A helical minibinder against NADH pyrophosphatase

We start with a 69-residue binder whose first two helices, and the loop joining them, lie across a patch of strands and loops on our target, NADH pyrophosphatase.

Target sequence: MSESERDAAWEVLESVTEYETGWYTGGYDLVEQPDGSTKRYYWADLAPAAVVVASTGEEVLFVEQYRPAIGQTHLELPAGIVEAGESFSEAGARELREETGFGADCVSLLQRMWVATGAMRHERGIVFAEGLSPVEQELDDNEFLLVKPIPVEEALARARTEPTNDATLEGLLLAREEGLL

Starting binder: MSIKEQIERFLREMRALIGVIKNDTELIRAYIEAKDAYLLFKRSGFKDPELEADFLAAAKRFREKFARR

The binder's first helix rests along target residues Pro134 to Leu139. Its second helix runs from the target's Thr56, Glu58 and Glu59, over Phe102 and Val147, to Asp140 and Phe144. Every structure and outcome here is a model prediction, and experiments might disagree. Each variant makes substitutions in the best binder so far, which we call the parent sequence.

1. We begin with N23E and D36S, and the predicted effect is detrimental. Binder Ser36 keeps the hydrogen bond to the backbone of target Val147 but no longer packs against Leu146, perhaps because it is too short. In the binder's loop, Asn23 only grazed the target, and Glu23 makes no lasting contact.

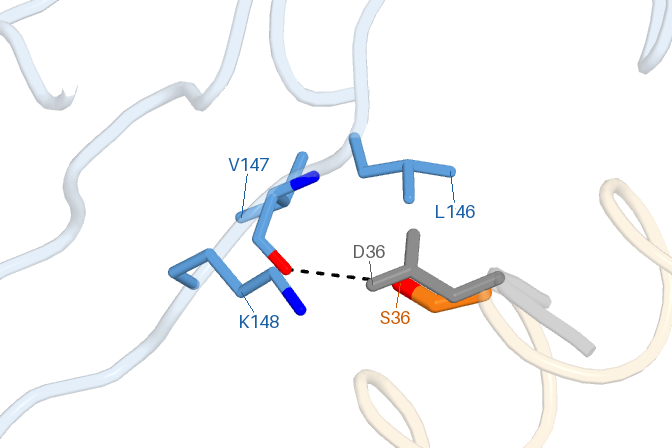
D36S beside target Leu146, Val147 and Lys148, with the old side chain gray, the new one orange and target residues blue. These views use one predicted model apiece and draw its polar contacts as dashes; only those that persist from model to model count as bonds in the text.

2. For the binder carrying R29F, I32F and R43K, predicted association is strongly disfavored relative to the parent sequence. No reliable pose emerges, so we have only the old contacts to read. Binder Arg29 paired with target Glu59, which phenylalanine cannot do, and Ile32 sat against target Phe102, Val147 and Pro149, where a ring may not fit.

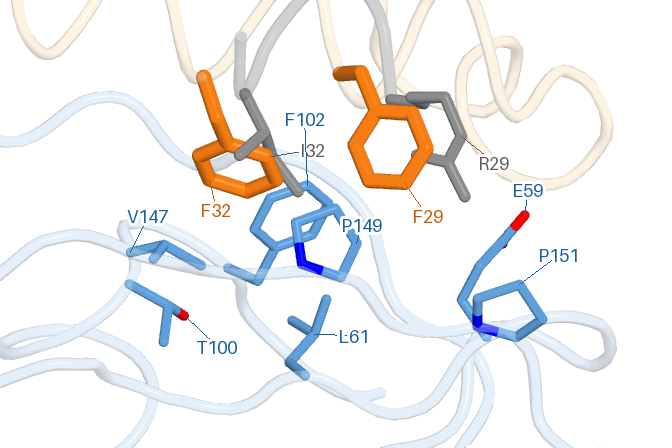
I32F and R29F with target Glu59, Phe102, Val147 and Pro149.

3. With D36N and R43K, predicted binding comes out stronger than for the parent sequence. Binder Asn36 keeps both the Leu146 packing and the Val147 backbone bond on the target, while shedding a charge that may be unwelcome beside leucine. Lys43 loses arginine's bond to the backbone of target Glu143 and only brushes Phe144. Meanwhile, binder Asn23 gains backbone bonds to target Thr56 and Leu132. We carry both substitutions forward.

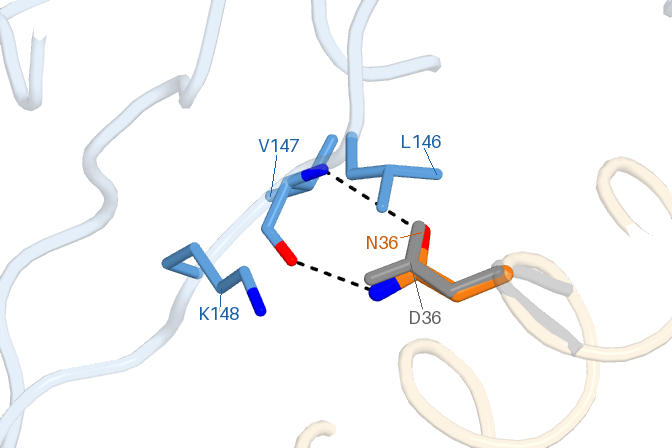
D36N with target Leu146, Val147 and Lys148.

4. Next come I21A and Y31F, with a detrimental effect on predicted binding. Binder Ala21 still touches target Pro134, and Phe31 still meets Phe102 and Pro134, but binder Asn23 loses its new contacts. A smaller side chain at 21 may support the loop less well, though we cannot separate the two substitutions.

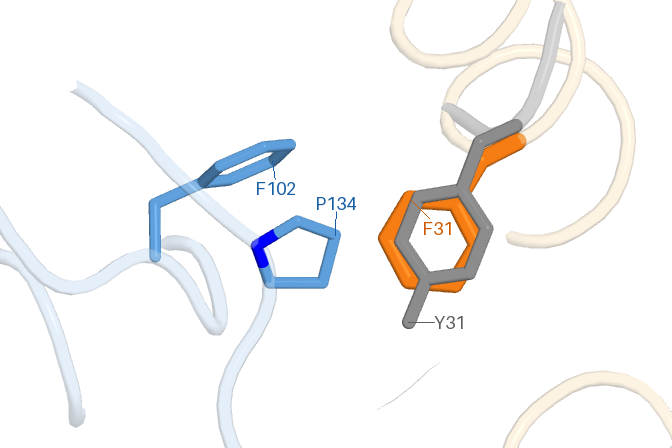
Y31F with target Phe102 and Pro134.

5. With T25E, L39D and L40F in the binder, modelled association is heavily disfavored, and the binder has no dependable placement. Binder Thr25 hydrogen-bonded to target Thr56 and Glu58, while Leu39 and Leu40 covered target Leu139 and Leu146. Putting one acid beside glutamates and another against leucine plausibly costs a great deal.

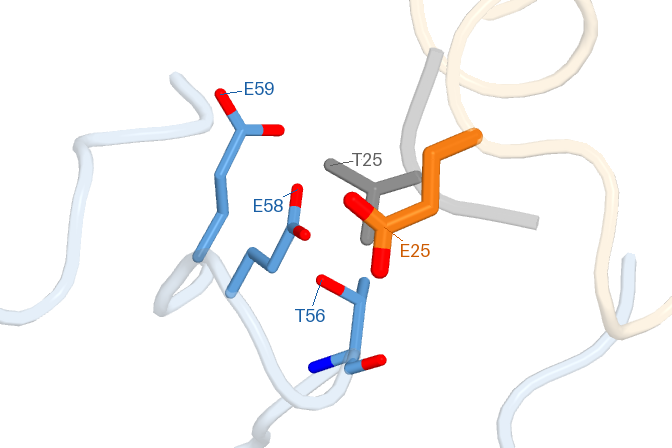
T25E with target Thr56, Glu58 and Glu59.

6. With Y38F and K43R, computed binding is stronger than for the parent sequence. Binder Phe38 packs against target Leu139 as tyrosine did, without the polar hydroxyl. The restored Arg43 lies against target Phe144, where lysine hardly reached, and its flat guanidinium group may suit an aromatic neighbor. This becomes the parent sequence.

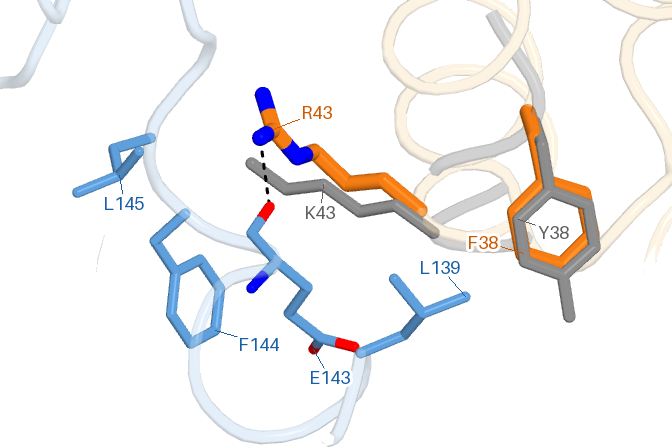
K43R and Y38F with target Leu139, Glu143 and Phe144.

7. For I18L with T25S, the predicted verdict is detrimental. Binder Leu18 adds target Glu136 to its contacts with Pro134 and Val135. Ser25, lacking threonine's methyl group, keeps its bond to target Thr56 but loses the bond to Glu58 and the packing against Glu59. Binder Asn23 also lets go of Thr56.

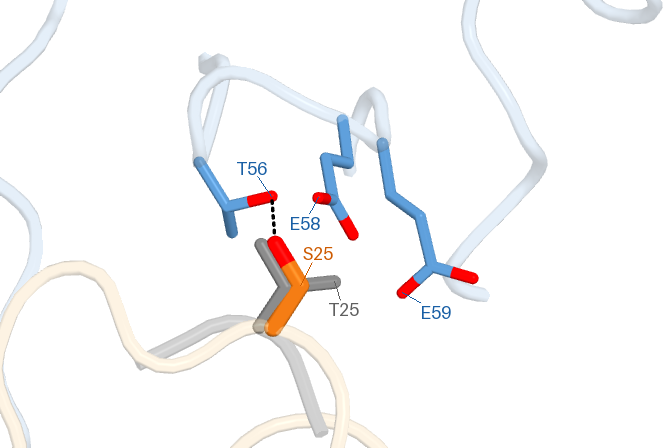
T25S with target Thr56, Glu58 and Glu59.

8. For the binder carrying I18L and Y31F, the model disfavors association relative to the parent sequence. Leu18 again reaches target Glu136, and Phe31 keeps tyrosine's partners, so these local contacts do not explain the decline. Elsewhere, binder Asn23 releases target Thr56, and binder Arg29 comes off Pro149.

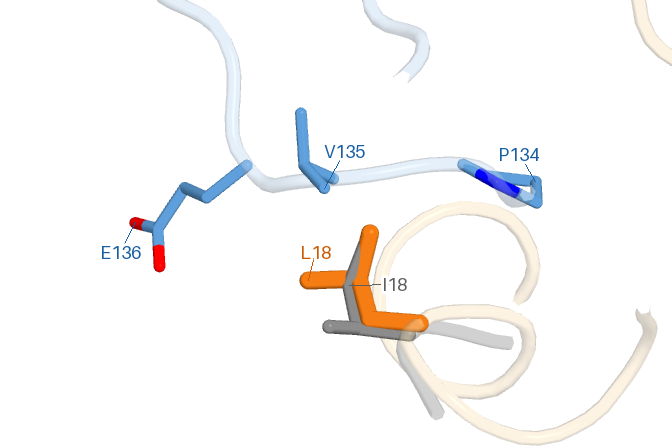
I18L with target Pro134, Val135 and Glu136.

9. With M14R, I18L and T25S, predicted binding comes out much weaker. In the first helix, Arg14 retains methionine's packing against target Leu139 and adds a bond to the Gln137 backbone. Ser25 bonds to both target Thr56 and Glu58 this time. Yet only M14R separates this from variant 7, so arginine appears costly in this setting, perhaps because binder Lys35 puts another positive charge nearby.

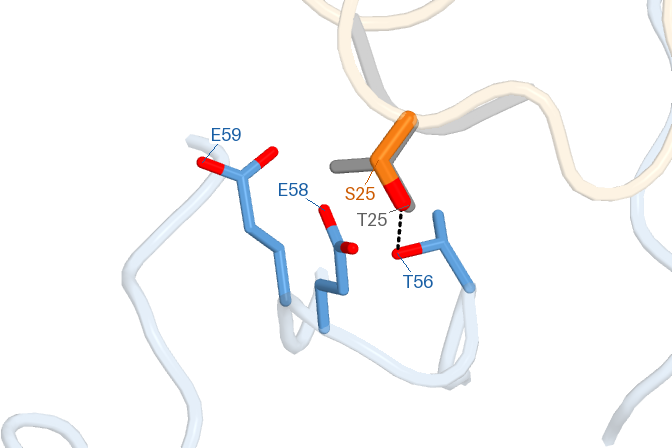
T25S beside target Thr56, Glu58 and Glu59.

10. Now take M14R, K35T and F62T, whose predicted effect is beneficial. Binder Lys35 bonded to target Gln137 and the Thr100 backbone, whereas Thr35 merely skims Leu139. Arg14 now bonds to Gln137 and packs against Leu139. We might infer that removing the lysine makes room for arginine, which would fit variant 9. Position 62, in the third helix, has no steady target contact before or after, though it could act indirectly. All three substitutions go forward.

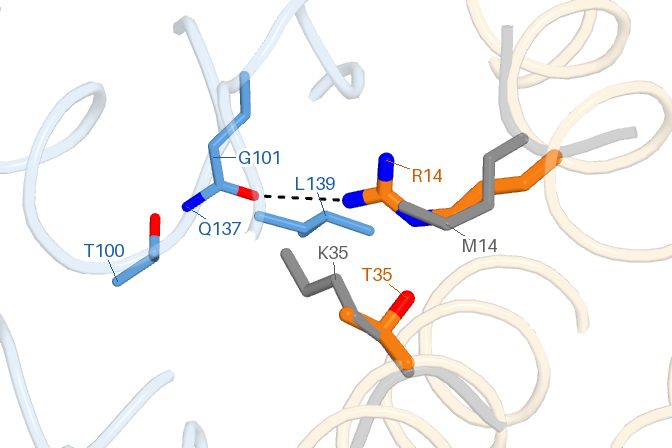
K35T and M14R with target Thr100, Gln137 and Leu139.

11. With R14Y, N36Y and F38Y, predicted association is far less favorable than for the parent sequence. All three binder tyrosines keep their packing, at 14 and 38 against target Leu139 and at 36 against Leu146. But the bonds to target Gln137 and the Val147 backbone disappear, suggesting that bulk cannot replace a well-placed polar group.

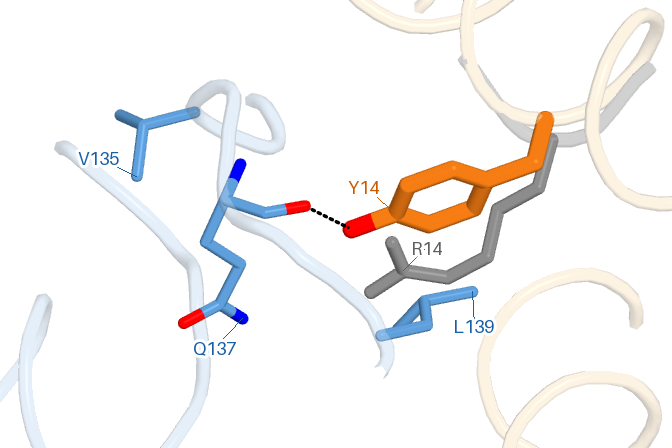
R14Y with target Val135, Gln137 and Leu139.

12. With L40F and K42M, binding is computed to be much weaker. Binder Phe40 still meets target Leu146, and Met42 rests against Asp140, which lysine was scarcely touching. Methionine offers that acid no countercharge, but the local changes seem small for such a drop. Farther away, binder Ile21 and Asn23 lose bonds to target Ser133 and Thr56.

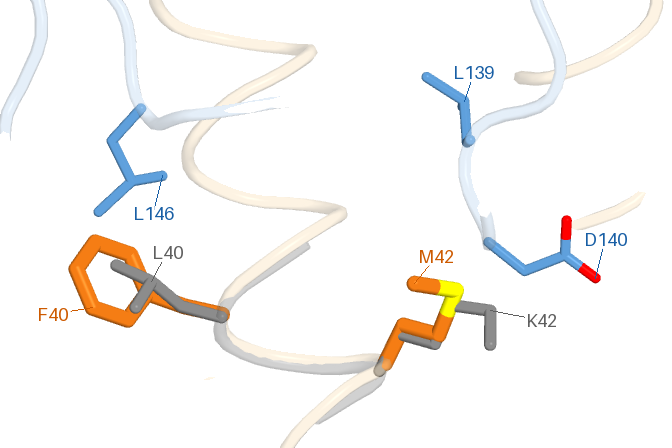
K42M and L40F with target Leu139, Asp140 and Leu146.

13. Turning to I21A and R29K, we find a strongly detrimental prediction. Binder Ala21 loses the contacts with target Ser133 and Pro134. Arg29 formed a salt bridge with target Glu59 and bonded to the Pro149 backbone, while Lys29 only grazes Glu59, suggesting that charge alone is insufficient. The whole binder shifts, pulling Arg14 off the target.

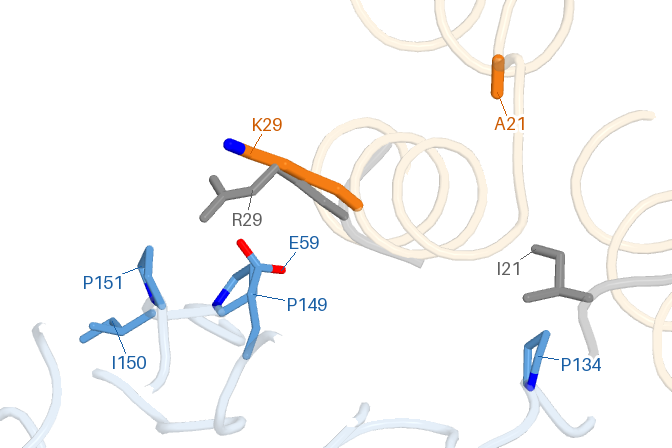
R29K and I21A with target Glu59, Pro134 and Pro149.

14. For the binder carrying K22V, T25D and K42M, modelled association is sharply disfavored. Asp25 gives up threonine's hydrogen bonds and puts a negative charge close to target Glu58, a likely source of repulsion. Val22 loses lysine's faint contact with target Leu132 and Ser133, while Met42 packs against Leu139 and Asp140.

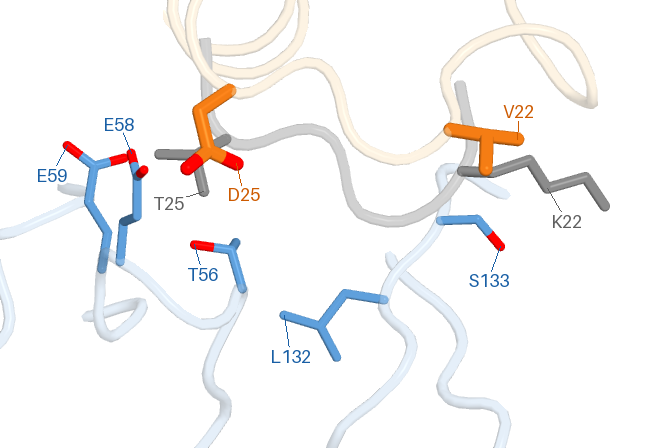
T25D and K22V with target Thr56, Glu58, Glu59, Leu132 and Ser133.

15. With I21Y and K42R, predicted binding comes out far weaker than for the parent sequence. Binder Arg42 gains a salt bridge with target Asp140 and a bond to the Leu139 backbone. However, Tyr21 loses the backbone bond to target Ser133 and has little hold on Pro134, and binder Arg29 leaves Pro149. The ring may fit the loop poorly enough to outweigh the new ion pair.

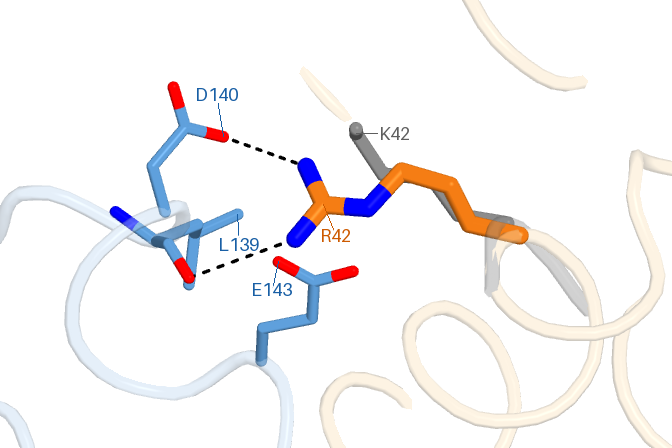
K42R with target Leu139, Asp140 and Glu143.

Our best design is therefore variant 10, predicted to bind far better than the start and with a confidently modelled interface. It carries M14R, K35T, D36N, Y38F and F62T.

Final binder: MSIKEQIERFLRERRALIGVIKNDTELIRAYIEATNAFLLFKRSGFKDPELEADFLAAAKRTREKFARR

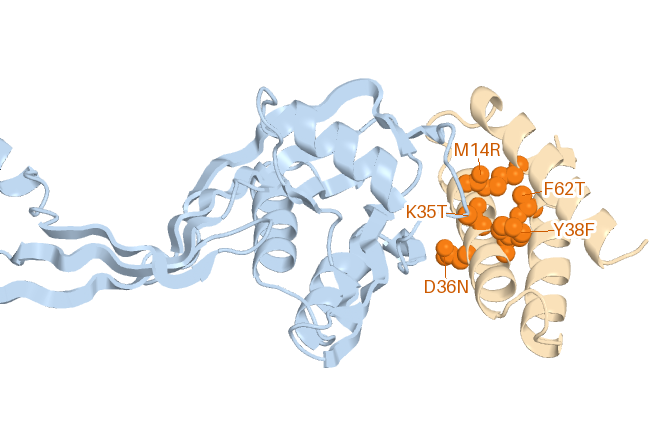
The final complex, with the target pale blue, the binder pale orange and side chains that differ from the start as orange spheres.

So what does this target want? Because the substitutions come in groups, most single preferences are inferences. The predictions favor a largely nonpolar center: binder Ile18 and Ile21 over target Pro134, Ile28, Tyr31 and Ile32 around Phe102, Phe38 and Leu39 against Leu139, and Leu40 against Leu146.

Around that center, they favor precisely placed polar groups. Binder Asn23 holds the backbone of target Thr56 and Leu132, and Thr25 bonds to Thr56 and Glu58. Arg29 bridges to target Glu59, Asn36 bonds to the Val147 backbone, and Arg43 meets Glu143 and Phe144. Binder Arg14 reaches target Gln137, but is favored only in a design that also replaces Lys35 and Phe62.

The predictions argue against acids at binder positions 25 and 39, against new aromatic rings at 14, 21, 29, 32, 36 and 40, and against shrinking Ile21 or Thr25. They also give us reason to watch the binder's loop, since many variants with weaker predicted binding lose its contacts even when the substitutions lie elsewhere.